Client: The target is the bacteriophage T5 Orf172 DNA-binding domain-containing protein: MSKEQALPGPCTLCGGTVGARGDDSWRCASCGWRYGDVPDADLPLPRIDIVYYIRFDRRVKIGTSRRPRQRLASIRHDELLAFERGGRPVEQQRHREFASVREGGEWFTLTDDLRTHVDALRREGEPWLLYGRWLSNALRGLDAS

The starting minibinder is: VDYVELFRQKERVTYVGYQMILEAVRMSLFGKKYDDLTPAQIAELKRHDDELWAIYKEKKAAQ

Folding the sequences together gives this model.
Amino acid sequence: MSKEQALPGPCTLCGGTVGARGDDSWRCASCGWRYGDVPDADLPLPRIDIVYYIRFDRRVKIGTSRRPRQRLASIRHDELLAFERGGRPVEQQRHREFASVREGGEWFTLTDDLRTHVDALRREGEPWLLYGRWLSNALRGLDAS
Amino acid sequence: VDYVELFRQKERVTYVGYQMILEAVRMSLFGKKYDDLTPAQIAELKRHDDELWAIYKEKKAAQ
Repeated sequence: MSKEQALPGPCTLCGGTVGARGDDSWRCASCGWRYGDVPDADLPLPRIDIVYYIRFDRRVKIGTSRRPRQRLASIRHDELLAFERGGRPVEQQRHREFASVREGGEWFTLTDDLRTHVDALRREGEPWLLYGRWLSNALRGLDAS
Repeated sequence: VDYVELFRQKERVTYVGYQMILEAVRMSLFGKKYDDLTPAQIAELKRHDDELWAIYKEKKAAQ
């Protein structure tokens, strides 16, 4: 791992503030995006479907979105617990997995089992940092295609 | 169905109940998932959300 330092300014892709200094450039430590690069304005942004886990008090909503910043801004919650890569099939699998502790709608009691699941997801990084990494990887994949 | 008035008429409220009513409002008004709403529809939904939240807070404080 390269030595991590503060970026000269926020990452243009994910907003992260920590980077790794290369010979003549910086890369965001969170998402790998080269500091200062601006995505091609004519290139459509890749679609990243995620399953989100948000907490209000002792309950967790397990939902899905392709626009998580906008979606989470619309839901009152205490804490963003985790992101998982995937869409409605993954969301429905999680709803079945935790069905025994469903309180109503897409809200589930925050049990030890659900906490363990969230902790496993967070081992790869903070949710917004992971989202930035997935977006960065998808943008680089479009360039390689 | 006026889901905001239904919620106002309840003697007791819960946070999950508020969220389920808000989902019912969205479906009644637009029949769409949140991700598929236009900016104007999001703004309209937010007005209902703010009203529901004010009701929730008032009733929660009383119970």

Consultant: Every structure and outcome here reflects a model's prediction of the interface, with nothing measured in a lab.

Client: What does Y18N/D50H do? The binder's Y18, in helix 2, hydrogen-bonds to target R76, and D50, in helix 3, forms a salt bridge with it.

Consultant: This candidate is strongly disfavored by the calculation, and no reliable bound structure emerges. Both swaps alter partners of R76, so either could be responsible.

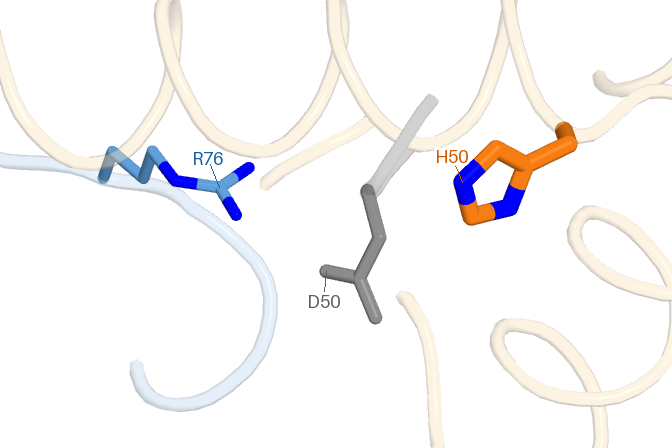
D50H near target R76, overlaid on the earlier pose, with the old side chain gray, the new one orange and target residues blue. Only one of the repeated predictions is pictured each time, with dashes for its possible hydrogen bonds; the discussion ignores those that don't recur across predictions.

Client: What about Y34Q? This loop tyrosine rests against the target's R71 and S74.

Consultant: Predicted affinity decreases. Glutamine keeps R71 but loses S74, although binder Q19 and I42 gain contact with target I75 and Q70, respectively. A flexible chain probably covers this helical surface less well than a ring.

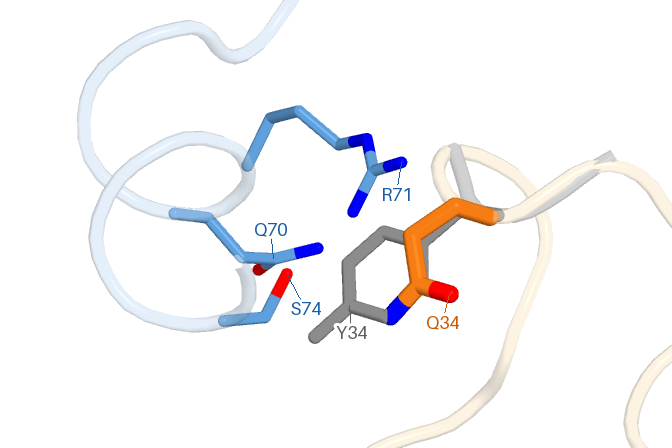
Y34Q with target Q70, R71 and S74.

Client: And K33Q/D50Y? Loop residue K33 sits near the like-charged target R88, while D50 pairs with R76.

Consultant: It is predicted to bind much worse, with no dependable placement. Losing the salt bridge may outweigh any relief of repulsion, but the effects can't be separated.

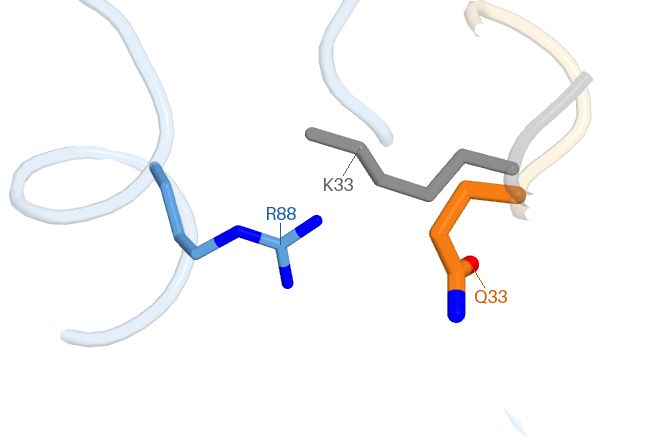
K33Q near target R88, overlaid on the earlier pose.

Client: Q19, in helix 2, leans on the target's W107. How does Q19R fare?

Consultant: Predicted affinity decreases sharply, and the model cannot settle on a complex. A longer, positive side chain may be unwelcome near target K61 and R76.

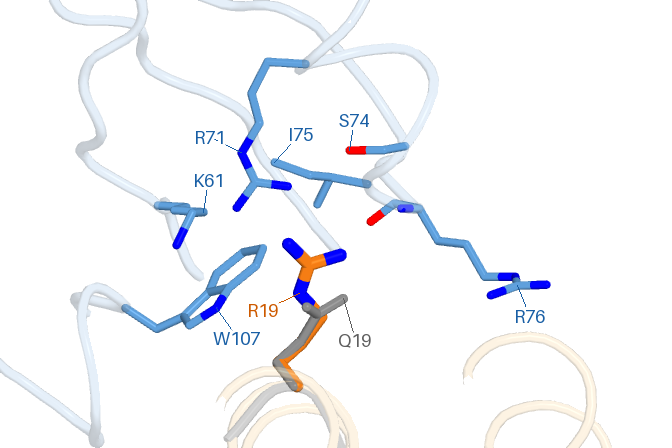
Q19R overlaid on the earlier pose, with target K61, R76 and W107.

Client: What if Y34H replaces the tyrosine lying against target R71 and S74?

Consultant: That is favored by the calculation and becomes the working design. Histidine keeps both contacts and adds a hydrogen bond to S74. Elsewhere, binder Y18 now nestles against target R76, and I42 against Q70. The compact ring likely preserves the fit while placing a nitrogen within reach of the serine.

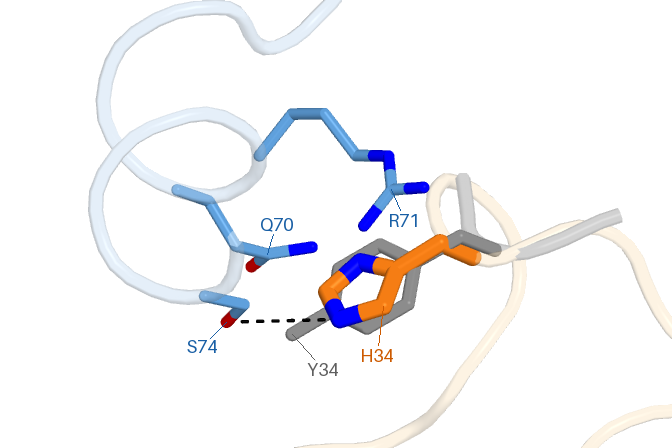
Y34H with target Q70, R71 and S74.

Client: Y15, in helix 2, touches target F56 and W107 and hydrogen-bonds to the R76 backbone. What happens with Y15V?

Consultant: It is predicted to bind worse. Valine contacts target F56 and R59 but loses W107 and the hydrogen bond, and binder H34 loses its bond to S74. Valine seems too small to span the aromatic patch.

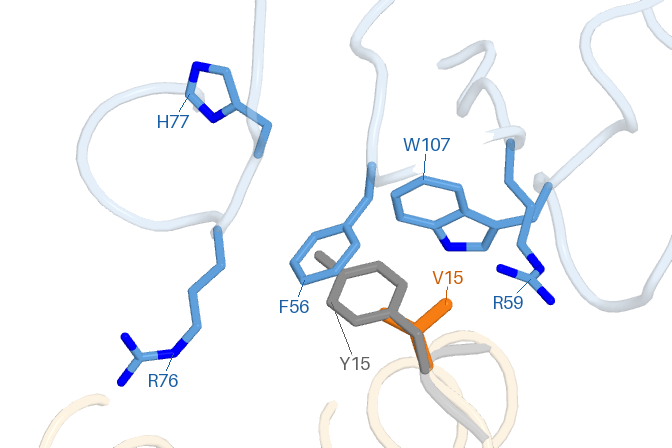
Y15V with target F56, R59, R76 and W107.

Client: How about D50K, at the aspartate paired with target R76?

Consultant: The calculation disfavors it heavily. Lysine only grazes R76, and a new contact between binder Q19 and target I75 doesn't compensate. Exchanging attraction for a like charge is the probable cause.

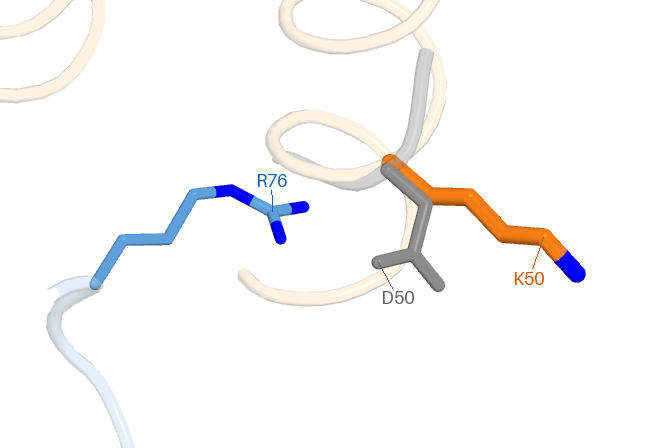
D50K with target R76.

Client: Consider Y18L/D35N. Y18 lies against target R76 and bonds to it. Loop residue D35 hugs target S65 and R66, hydrogen-bonding to both and forming a salt bridge with R66.

Consultant: Predicted affinity decreases greatly, leaving no trustworthy binding mode. Leucine lacks the hydroxyl and asparagine the charge, and either loss could matter.

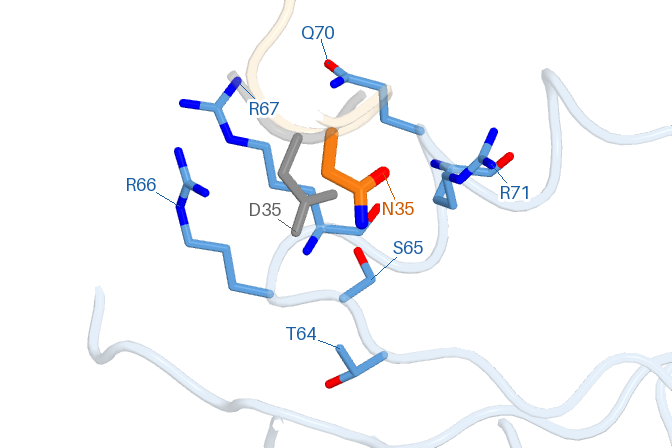
D35N overlaid on the earlier pose, with target S65, R66 and R67.

Client: Does Q19V suit the spot where glutamine meets target W107?

Consultant: It is predicted to bind far worse, and its placement is uncertain. Valine is nonpolar and branches close to the backbone, which may fit poorly here.

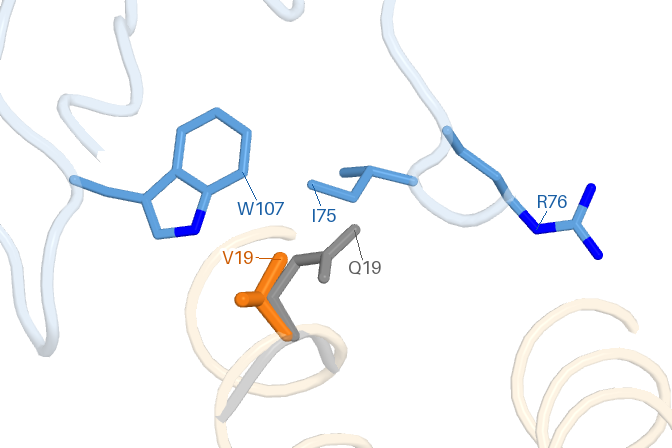
Q19V overlaid on the earlier pose, with target I75, R76 and W107.

Client: And Q19W, putting a ring at that same contact with W107?

Consultant: It is strongly disfavored by the calculation, again without a credible complex. There is probably too little room for tryptophan.

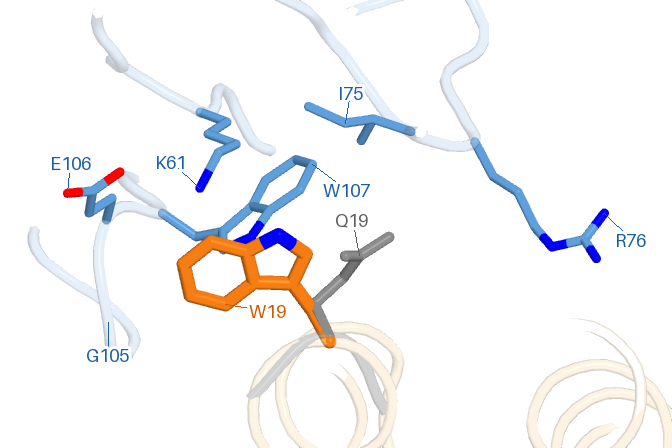
Q19W overlaid on the earlier pose, with target K61, I75 and W107.

Client: What of Y15N/D49E? Y15 covers target F56 and W107, and D49, in helix 3, forms a salt bridge with R76.

Consultant: There is a large decrease in predicted affinity, and no convincing arrangement. Asparagine gives up the ring, while glutamate keeps the charge but extends it. Losing the ring is a plausible cause, though neither swap is isolated.

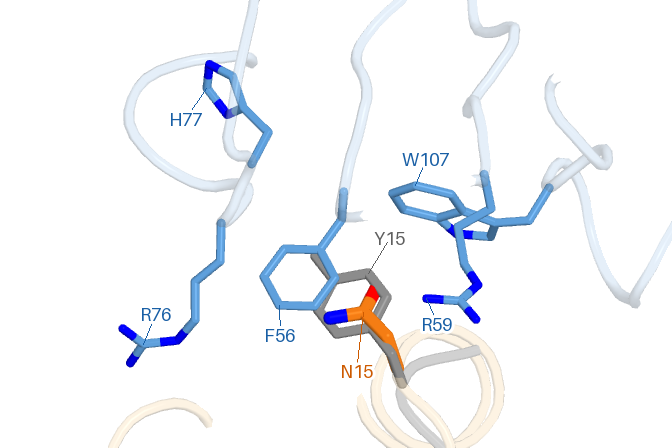
Y15N overlaid on the earlier pose, with target F56, R76 and W107.

Client: H34 touches target R71 and hydrogen-bonds to S74. What does H34L give?

Consultant: A candidate predicted to bind much worse. Leucine contacts target R71, S74 and I75, but cannot make the hydrogen bond. Binder D35 gains a salt bridge with R71 while losing its close fit and a backbone bond with R66, and Y15 picks up R59. The loop apparently shifts, and the added contacts don't repay the loss.

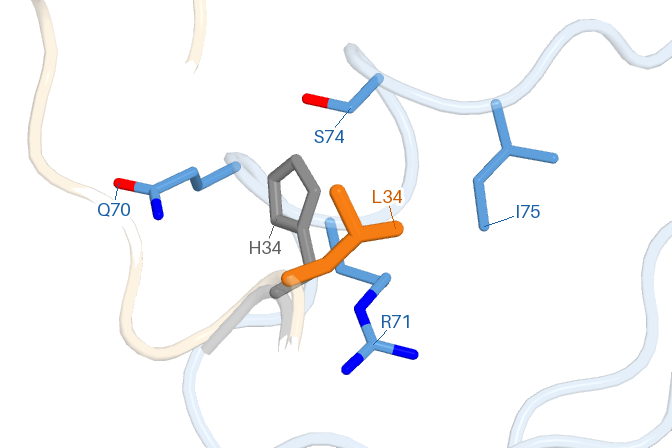
H34L with target R71, S74 and I75.

Client: How does D35W do, replacing the aspartate bonded to target S65 and R66?

Consultant: The calculation disfavors it by a wide margin and offers no firm structure. A bulky, neutral ring likely disrupts this close polar network.

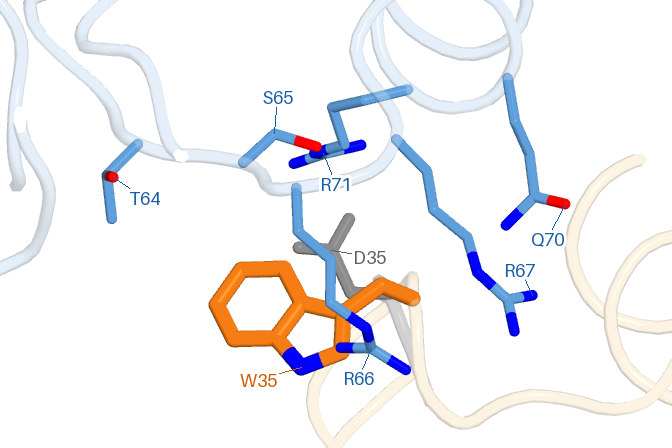
D35W overlaid on the earlier pose, with target S65, R66 and R67.

Client: V16, in helix 2, sits against target E103, G104 and W107. What about V16L?

Consultant: Predicted affinity decreases steeply. Leucine keeps those neighbors and reaches target R59, but binder M20 loses G104, and E23 loses its salt bridge with K61. The extra length may prop the helix away from the target.

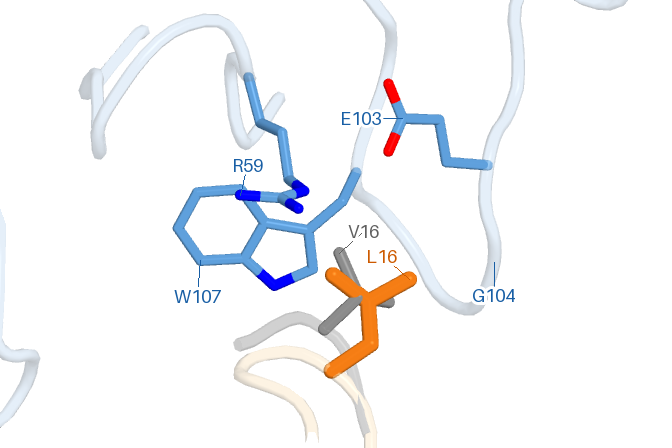
V16L with target R59, E103, G104 and W107.

Client: And H34Y/W53F? H34 bonds to target S74, while W53, in helix 3, contacts F56 and R76.

Consultant: It is predicted to bind far worse. Tyrosine still touches R71 and S74 but without the hydrogen bond, and phenylalanine keeps only R76. Binder Y18 also loses its snug fit against R76, and D35 its salt bridge with R66. Undoing Y34H likely accounts for part of this, and the smaller ring at 53 may add to it.

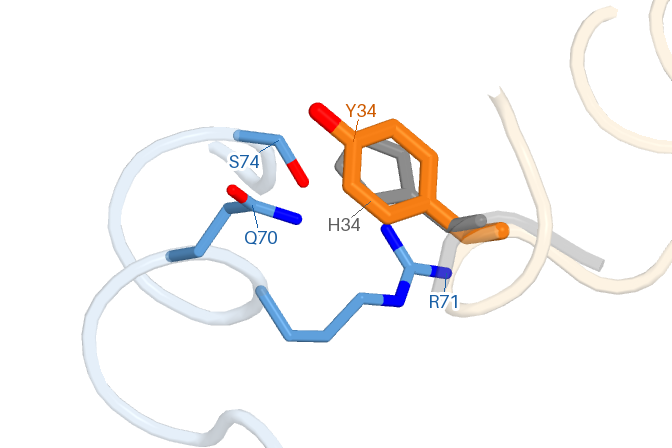
H34Y with target Q70, R71 and S74.

Client: What does D35N do alone, where aspartate meets target S65 and R66?

Consultant: It is heavily disfavored by the calculation, with no reliable docking. Asparagine has nearly the same shape, so the negative charge appears essential. This swap could by itself explain the Y18L/D35N result.

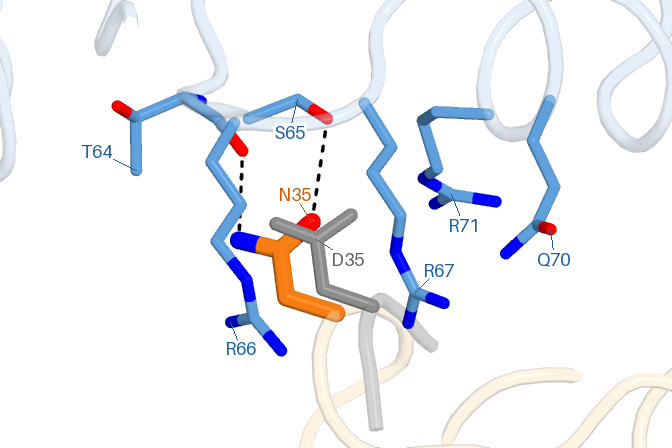
D35N with target S65, R66 and R67.

Client: How about Y15W/D50Q? Y15 touches target F56 and W107 and bonds to the R76 backbone, and D50 pairs with that arginine's charge.

Consultant: Predicted affinity decreases. Tryptophan contacts target F56, R59, R76 and W107 without the hydrogen bond, while glutamine hardly reaches R76. Binder M20 loses G104, and W53 loses F56. Crowding, the missing charge or both could be responsible.

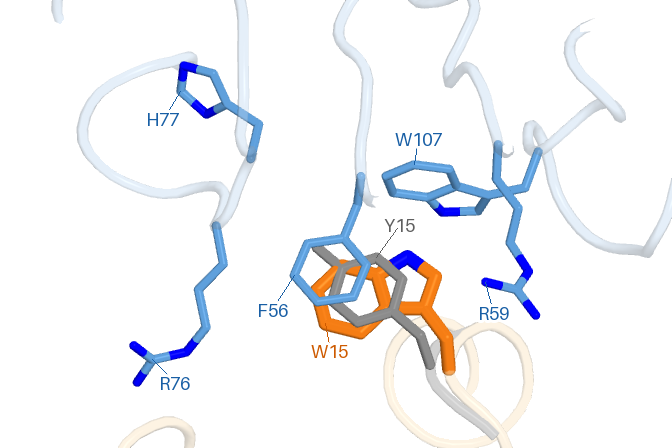
Y15W with target F56, R59, R76 and W107.

Client: What happens with Y18M/Q19I, where Y18 holds target R76 and Q19 touches W107?

Consultant: It is predicted to bind much worse, and the complex is left unresolved. Isoleucine resembles the disfavored valine, and methionine lacks tyrosine's ring and hydroxyl, so both are suspects.

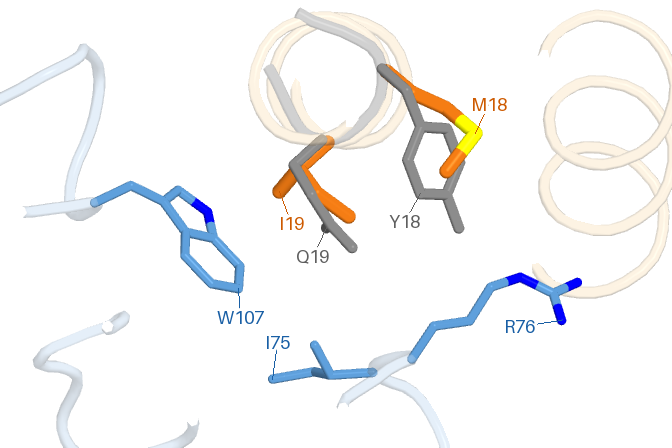
Y18M/Q19I overlaid on the earlier pose, with target I75, R76 and W107.

Client: And Y15F/Q19S? Both old residues touch target W107, and Y15 also contacts F56 and bonds to the R76 backbone.

Consultant: This candidate is favored by the calculation and becomes the working design. Phenylalanine keeps F56 and W107 without the backbone bond, while serine stays against W107 and gains a hydrogen bond to it. A small polar group beside a retained ring plausibly fits well, though neither swap can be credited alone.

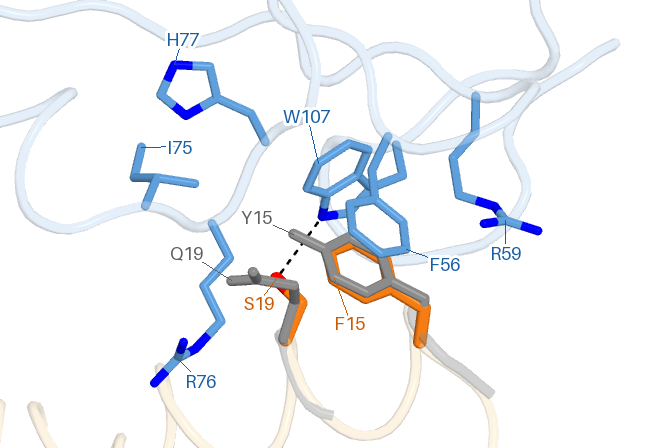
Y15F/Q19S with target F56, R76 and W107.

Client: Which design is best overall?

Consultant: The one carrying Y15F/Q19S/Y34H, which has a confidently modelled interface and is predicted to bind far better than the start: VDYVELFRQKERVTFVGYSMILEAVRMSLFGKKHDDLTPAQIAELKRHDDELWAIYKEKKAAQ

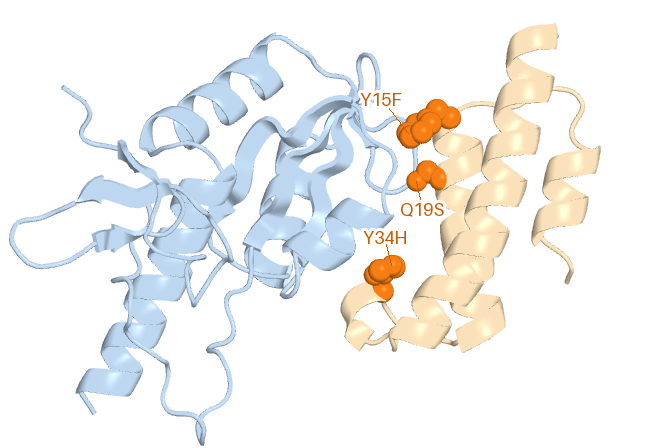
The final complex, with the target pale blue, the binder pale orange and the changed side chains as orange spheres.

Client: So what does this target want from a binder?

Consultant: Around target F56 and W107, the predictions favor an aromatic ring at binder position 15, compact valine at 16 and a small polar residue at 19, with serine seen only alongside F15. In the binder's loop, they favor histidine at 34 for target S74 and aspartate at 35 for S65 and R66. Target R76 is best served by keeping binder D50, along with Y18, D49 and W53, though those three change only in combinations.

They argue against bulky, positive or branched nonpolar residues at 19, leucine at 16 or 34, dropping the ring at 15, and removing the negative charge at 35 or reversing it at 50. Extra contacts are not favored when they cost existing hydrogen bonds and salt bridges.